Researcher: The target is a bacterial glyoxalase: MEKLNQVMLYVDDVEKAKAFWTETLEFVVVSETPLAEDYVAVEVSPTKDAETSLTIMAKEFIEKYSPEVNLGTPSLMFKEKNFDALYSKLNDLGLTGHDIVEMNGQRVFNFQDGQGNYFAVSD

The starting nanobody, numbered sequentially along its chain, is: QVQLVESGGGLVQSGDSLRLSCTASGRTFSINVIGWYRQAPGKRRELVADILFGGIKVYADSVKGRFTISRDNTKDTVYLQMNSLKPEDTAVYYCNAWLKSDEQRYWGKGTQVTVSS

Here is the predicted structure of the unmutated complex.
């Protein structure tokens, strides 16, 4: 194995998730892959050249075609250079879970995507 | 781009089995989706089975439990094992791939499957 290439994120609403990751978090769309029945897999990352991307797929599609797949949200921690600005932005949108905490010399907060999926950010 | 070549079609009786093969060549490392569609006379082309990135397999409801898609990554070959064939499975079967690098879908020329009652 050479790298972590993609992380699968399963959501209720793919278009809502695409808007959140690209518009709110300023990720870019790397690709869109058409699937059966007009479903689409949307790949996003912080930059076009990022080593690792998120691939967003509908829970409904996976439930229908691959019911053995675990639909649970992966536990992800992102690094953010503009940590306080991002916290304030997400907090103003009501998307932060807890206050900023300090762990192992890093500051950390959690946020949600508006669909019940939670993630972490460190500085 | 890729070139897709199907094989394994033919004439069989109801209840028989067939195995289709699709061999890909060209920029095969870029294939995000590969699988099978079919088109019966007078009907629209429809999905039969796909293999997605990450190994997720997709089947049309009409073939679930009878057809199995598989991939041999060492040979860039995708197989469709078709069991318990019915006359309504009669169609031209097309291999299809979506390439991420080209953002484009590619098709084989198709192979005829005919199931007599």

Modeller: Every structure here, and every verdict on whether binding rises, falls or holds, is computed rather than measured.

Researcher: The first mutant changes the binder's Leu52 to Arg, Ile56 to Tyr and Arg105 to Tyr. Leu52 in CDR2 rests on the target's Leu35 and Phe61, while Ile56 and Arg105 only graze the target. What happens?

Modeller: The combination is predicted to be strongly deleterious, with no reliable binding pose. Placing a charge against those hydrophobic residues may be costly, but any of the three mutations could be responsible.

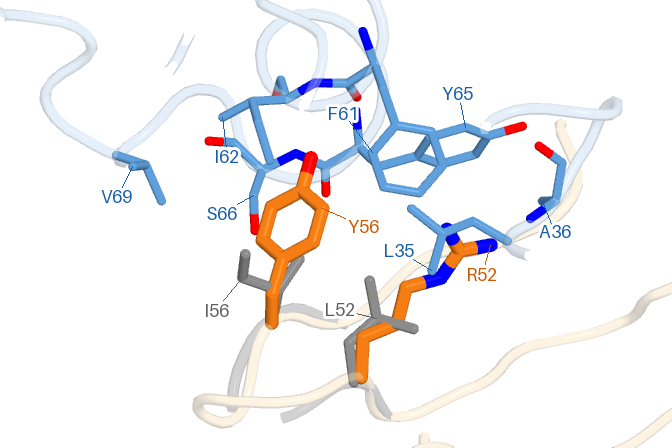
Leu52 to Arg and Ile56 to Tyr, overlaid on the earlier pose near target Leu35, Phe61 and Ile62, with old side chains gray, new ones orange and target residues blue. Here and below, any dashes link polar atoms that lie close in one sampled model; the description keeps to bonds found in a majority of the models.

Researcher: Next are Asn32 to Gln, Ile56 to Leu and Trp98 to Tyr. Asn32 in CDR1 hydrogen-bonds to target Thr33, and Trp98 in CDR3 lies against Thr33 and Pro34.

Modeller: The modelled interface deteriorates sharply, leaving the placement uncertain. A longer amide and a smaller ring might both fit poorly around Thr33, though neither is tested alone.

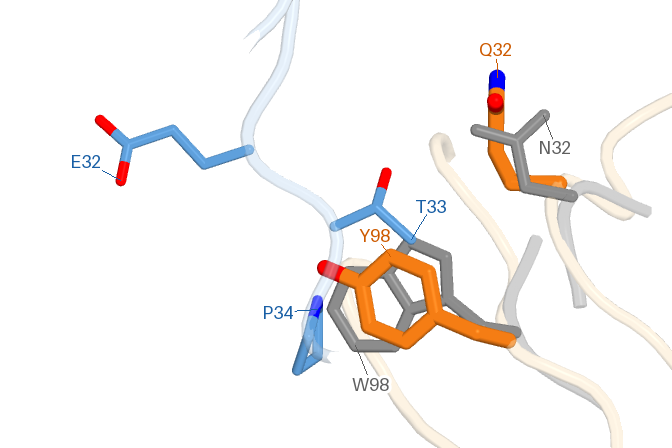
Trp98 to Tyr and Asn32 to Gln beside target Thr33 and Pro34.

Researcher: What about Phe29 to Ser, Gly54 to Ala and Lys57 to Leu? Only Lys57 has any steady contact, brushing target Tyr65 and Ser66.

Modeller: This is a better predicted binder and becomes the best design so far. Leu57 makes a backbone hydrogen bond to Ser66, Ala54 grazes target Met8, and Ser29 makes no lasting contact. CDR2 may settle more favorably, but the credit cannot be divided.

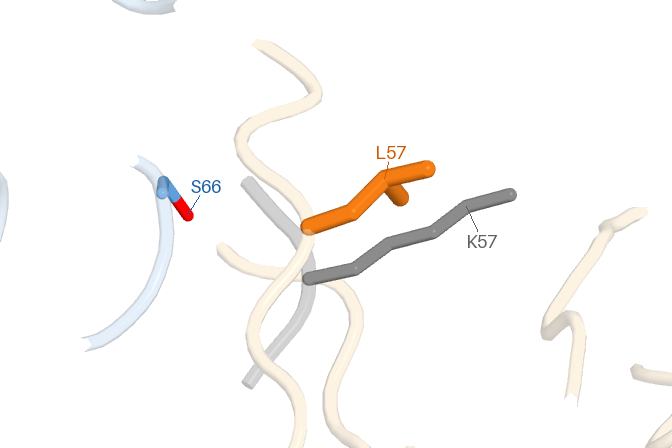
Lys57 to Leu beside target Ser66.

Researcher: On that design, take Phe53 to Leu, Leu57 to Thr and Lys100 to Arg. Phe53 covers target Met8, Thr33, Ala41, Thr55 and Met57. Leu57 bonds to Ser66, and Lys100 in CDR3 touches target Ser31 and forms a salt bridge with Glu43.

Modeller: These mutations are predicted to diminish binding. Leu53 retains only Met8, and Arg100 loses the salt bridge despite keeping the charge. Thr57 preserves the backbone bond and the binder's Ile56 gains contact with Met57, so the smaller side chain at 53 and the lost ion pair are the likelier causes.

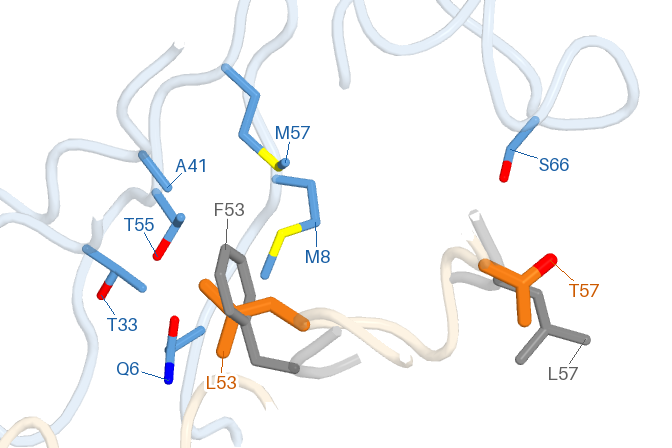
Phe53 to Leu and Leu57 to Thr with target Met8, Ala41, Thr55, Met57 and Ser66.

Researcher: And Phe53 to His with Ile56 to Phe? Phe53 covers that same patch, and Ile56 now leans on target Ile62.

Modeller: That mutant is far inferior by the score and has no dependable pose. Histidine may be too polar for the patch, or the new ring at 56 too bulky.

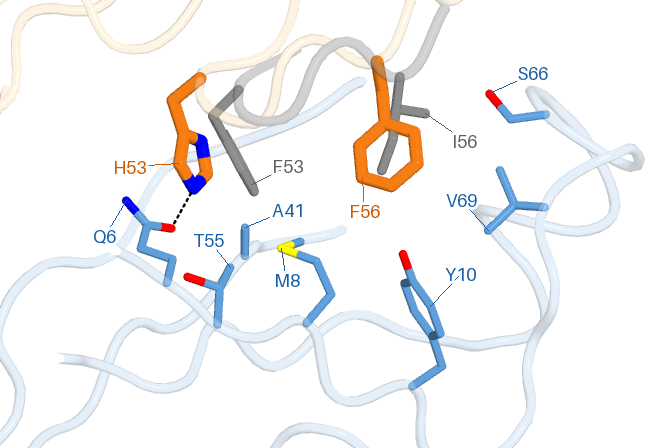
Phe53 to His and Ile56 to Phe near target Met8, Tyr10, Ala41 and Thr55.

Researcher: How do Tyr59 to His and Arg105 to Gln fare? The old residues lightly touch target Tyr65 and Pro34, respectively.

Modeller: The pair is predicted to be about neutral and is not kept. His59 still skims Tyr65, while Gln105 has no steady contact. Neither original side chain seems to contribute much at this stage.

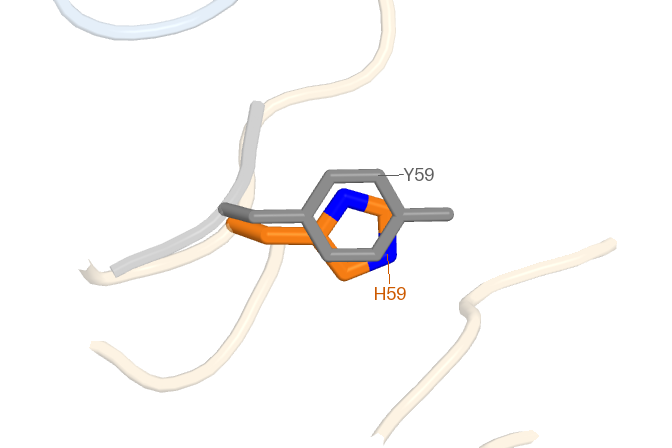
Tyr59 to His, with no target residue near enough to be drawn.

Researcher: Now Ala54 to Gly and Ile56 to Leu, where Ala54 grazes target Met8 and Ile56 rests on Ile62.

Modeller: The modelled interface improves, making this the best design so far. Gly54 has no steady contact, and Leu56 sits against target Met57. Leucine branches farther from the backbone, which may suit that methionine, although the restored glycine could also ease the loop.

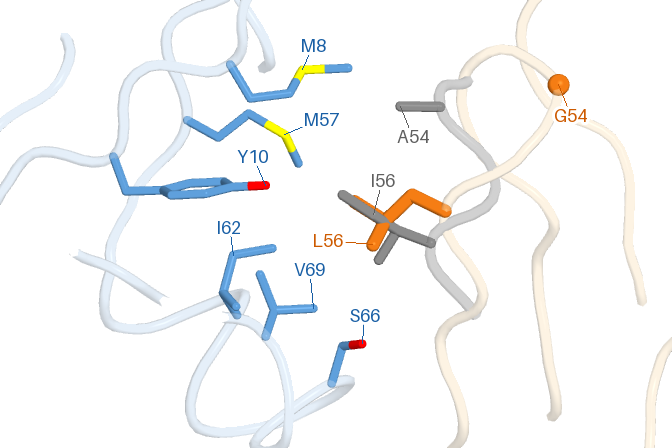
Ile56 to Leu and Ala54 to Gly near target Met8, Met57 and Ile62.

Researcher: From there, consider Leu52 to Tyr, Lys100 to His and Arg105 to Tyr. Leu52 contacts target Leu35 and Phe61, Lys100 pairs with Glu43, and Arg105 now hydrogen-bonds to the backbone of Pro34.

Modeller: It is a much poorer predicted binder, with no convincing docked arrangement. Tyrosine could crowd position 52, and the CDR3 mutations remove charged side chains that had polar partners.

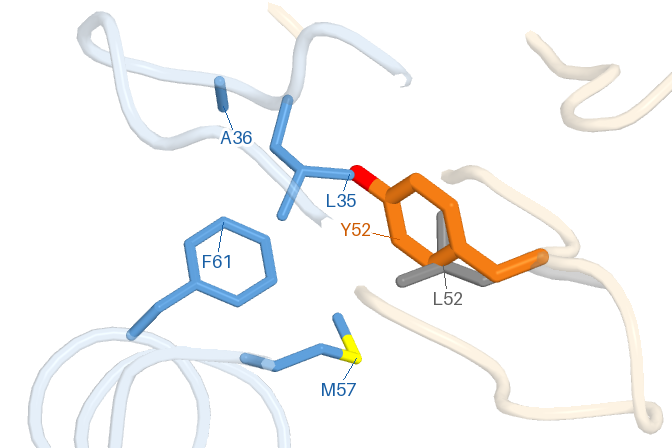
Leu52 to Tyr near target Leu35 and Phe61.

Researcher: What of Asn32 to Asp with Leu52 to Val? Those residues bond to target Thr33 and touch Leu35 and Phe61, respectively.

Modeller: Together they are predicted to be deleterious. Asp32 loses the hydrogen bond, perhaps because it lacks the amide's donor group. Val52 keeps Leu35 but seems too short to reach Phe61.

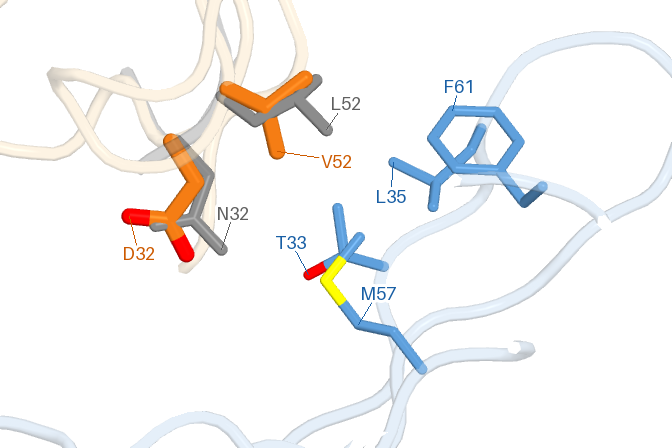
Leu52 to Val and Asn32 to Asp with target Thr33, Leu35 and Phe61.

Researcher: Then come Leu56 to Ile and Val58 to Ile. Leu56 lies on target Met57, and Val58 on Tyr65.

Modeller: This mutant is inferior by the score. Ile58 adds contact with target Phe61, but Ile56 leaves Met57 and only brushes nearby residues. The binder's Tyr59 also loses a backbone hydrogen bond with Tyr65, so the extra packing apparently fails to offset the losses.

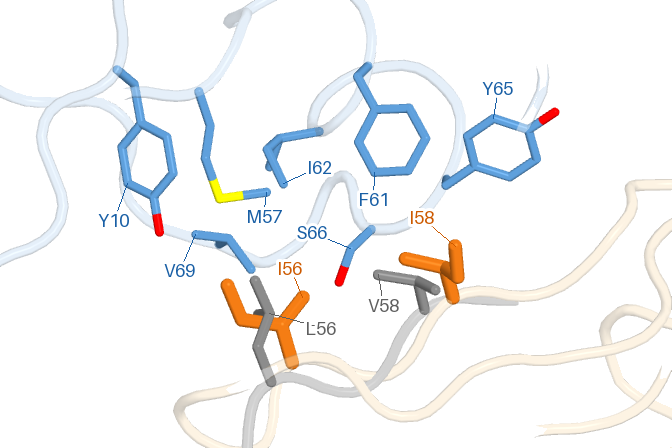
Leu56 to Ile and Val58 to Ile near target Met57, Phe61 and Tyr65.

Researcher: What does Leu56 to Gln do alone, at that contact with target Met57?

Modeller: It is predicted to diminish binding greatly, and no trustworthy pose emerges. This single mutation suggests that a polar amide is poorly suited to the largely hydrophobic surroundings.

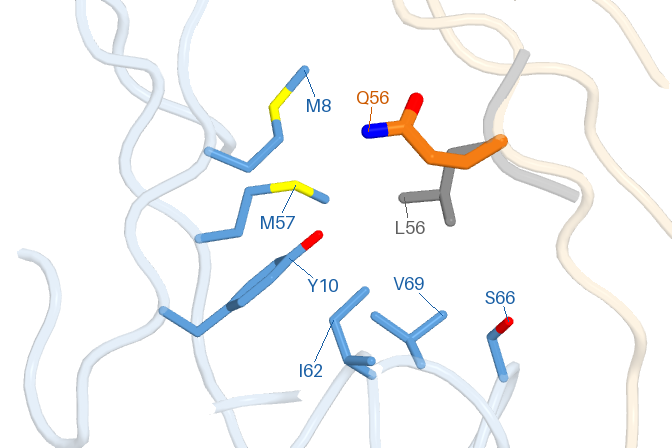
Leu56 to Gln near target Tyr10, Met57 and Ile62.

Researcher: And Leu56 to Tyr with Tyr59 to Met? Leu56 touches target Met57, while Tyr59 bonds to Tyr65, backbone to backbone.

Modeller: The modelled interface deteriorates. Tyr56 hydrogen-bonds to target Tyr10 and contacts Met57 and Ile62, but Met59 loses the backbone bond. The binder's Leu47, Leu57 and Arg105 also lose their holds on Tyr65, Ser66 and Pro34, respectively. The larger ring may gain local contacts by displacing the rest of the binder.

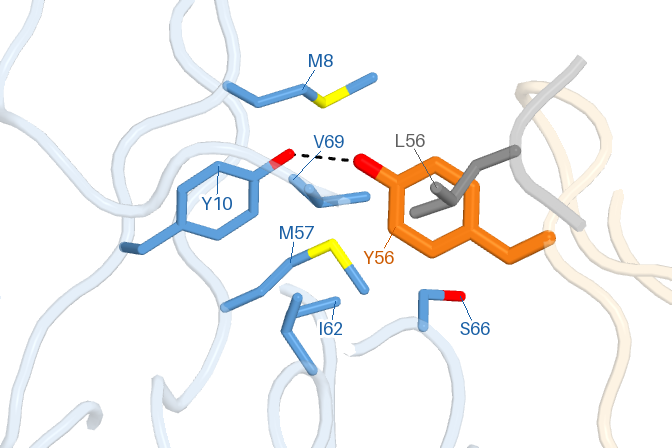
Leu56 to Tyr among target Tyr10, Met57 and Ile62.

Researcher: In CDR1, Val33 barely reaches the target's Thr33 and Leu35. How does Val33 to Ile compare?

Modeller: It gives a poorer predicted binder. Ile33 packs against Thr33, but the binder's Asn32 loses its hydrogen bond there, and Lys100 loses contact with target Ser31. The added bulk probably nudges these partners apart.

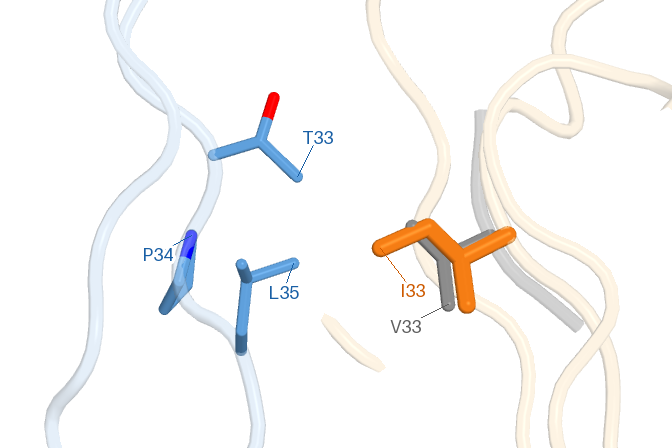
Val33 to Ile beside target Thr33, Pro34 and Leu35.

Researcher: Take Asn32 to Gly, Leu52 to Phe and Leu56 to Ile. Asn32 bonds to target Thr33, Leu52 meets Leu35 and Phe61, and Leu56 meets Met57.

Modeller: The set is predicted to be highly deleterious, with the pose unresolved. Glycine cannot make a side-chain hydrogen bond, and both leucine contacts change shape, so several causes are plausible.

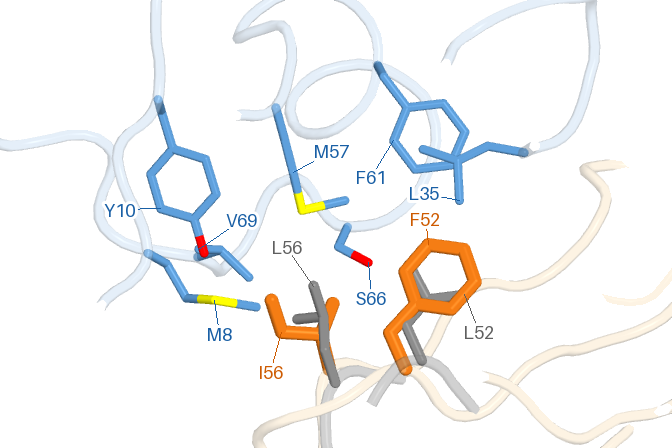
Leu52 to Phe and Leu56 to Ile near target Leu35, Met57 and Phe61.

Researcher: What about Arg105 to Leu alone, where arginine bonds to the backbone of target Pro34?

Modeller: By the score, it is inferior. Leu105 makes no steady contact, and its side chain cannot donate a hydrogen bond. That bond was absent when glutamine was tolerated here, so arginine may matter more in the present design.

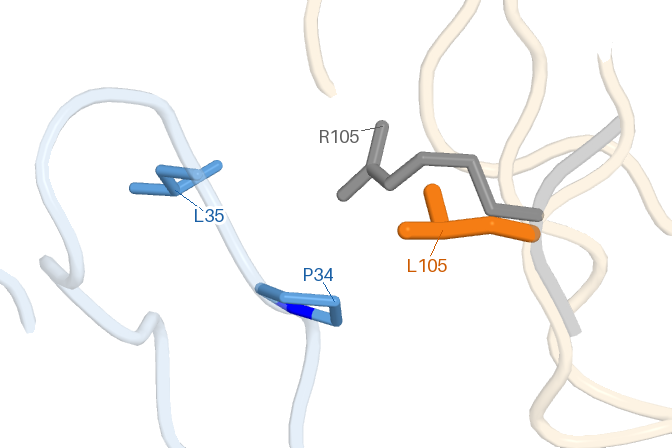
Arg105 to Leu near target Pro34 and Leu35.

Researcher: Next are Leu52 to Phe and Tyr59 to Phe. Leu52 rests on target Leu35 and Phe61, and Tyr59 shares a backbone bond with Tyr65.

Modeller: The modelled interface deteriorates severely, without a credible pose. Phe59 could in principle keep a backbone bond, so crowding at 52 is the likelier explanation, though that mutation is not isolated.

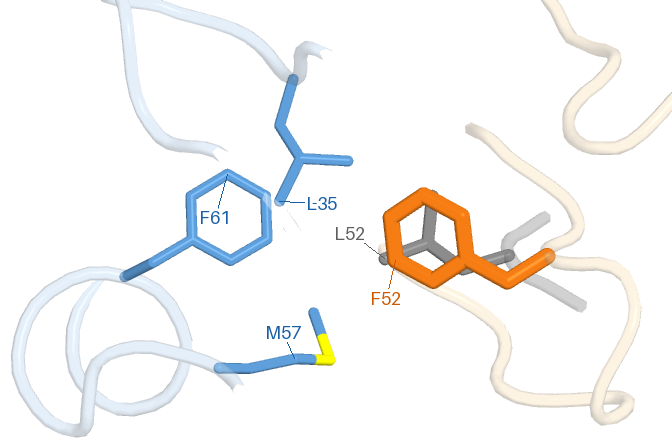
Leu52 to Phe near target Leu35, Met57 and Phe61.

Researcher: And Gly55 to His, at a CDR2 position with no steady target contact?

Modeller: This is predicted to boost binding greatly, and it is kept. His55 hydrogen-bonds to target Gln6 and lies against Met8, while the binder's Phe53 gives up Met8 and Met57. Histidine offers both a flat ring and polar nitrogens, which plausibly suits a methionine with a glutamine beside it.

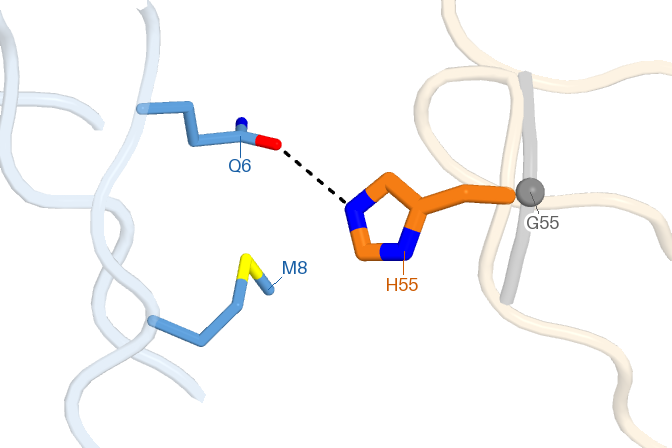
Gly55 to His with target Gln6 and Met8.

Researcher: Which design is best overall?

Modeller: The His55 mutant, a far better predicted binder than the start, with a confidently modelled interface. It carries Phe29 to Ser, Gly55 to His, Ile56 to Leu and Lys57 to Leu: QVQLVESGGGLVQSGDSLRLSCTASGRTSSINVIGWYRQAPGKRRELVADILFGHLLVYADSVKGRFTISRDNTKDTVYLQMNSLKPEDTAVYYCNAWLKSDEQRYWGKGTQVTVSS

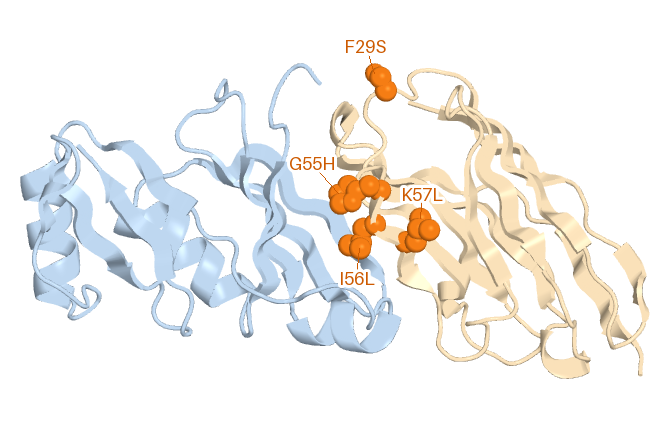
The final complex, with the target pale blue, the binder pale orange and side chains differing from the start as orange spheres.

Researcher: What does this target want from a binder?

Modeller: The predictions favor a closely fitted, largely hydrophobic CDR2. That means leucine at 52 against target Leu35 and Phe61, phenylalanine at 53 over Thr33, Ala41 and Thr55, and leucine at 56 against Met57. Histidine at 55, reaching Gln6 and Met8, gives the clearest individual gain. Binder positions 57 and 59 add backbone bonds to target Ser66 and Tyr65, and the binder's Leu47, Val58 and Lys64 also lean on Tyr65.

In the other loops, the predictions favor Asn32 bonding to target Thr33, Trp98 covering Thr33 and Pro34, Lys100 pairing with Glu43, and Arg105 bonding to the Pro34 backbone. They disfavor glutamine at 56, isoleucine at 33 and leucine at 105. On the weaker evidence of combined mutations, they also argue against rings at 52 or 56, charge at 52 and smaller side chains at 52 or 53. Added bulk tends to be unfavorable when it costs hydrogen bonds elsewhere.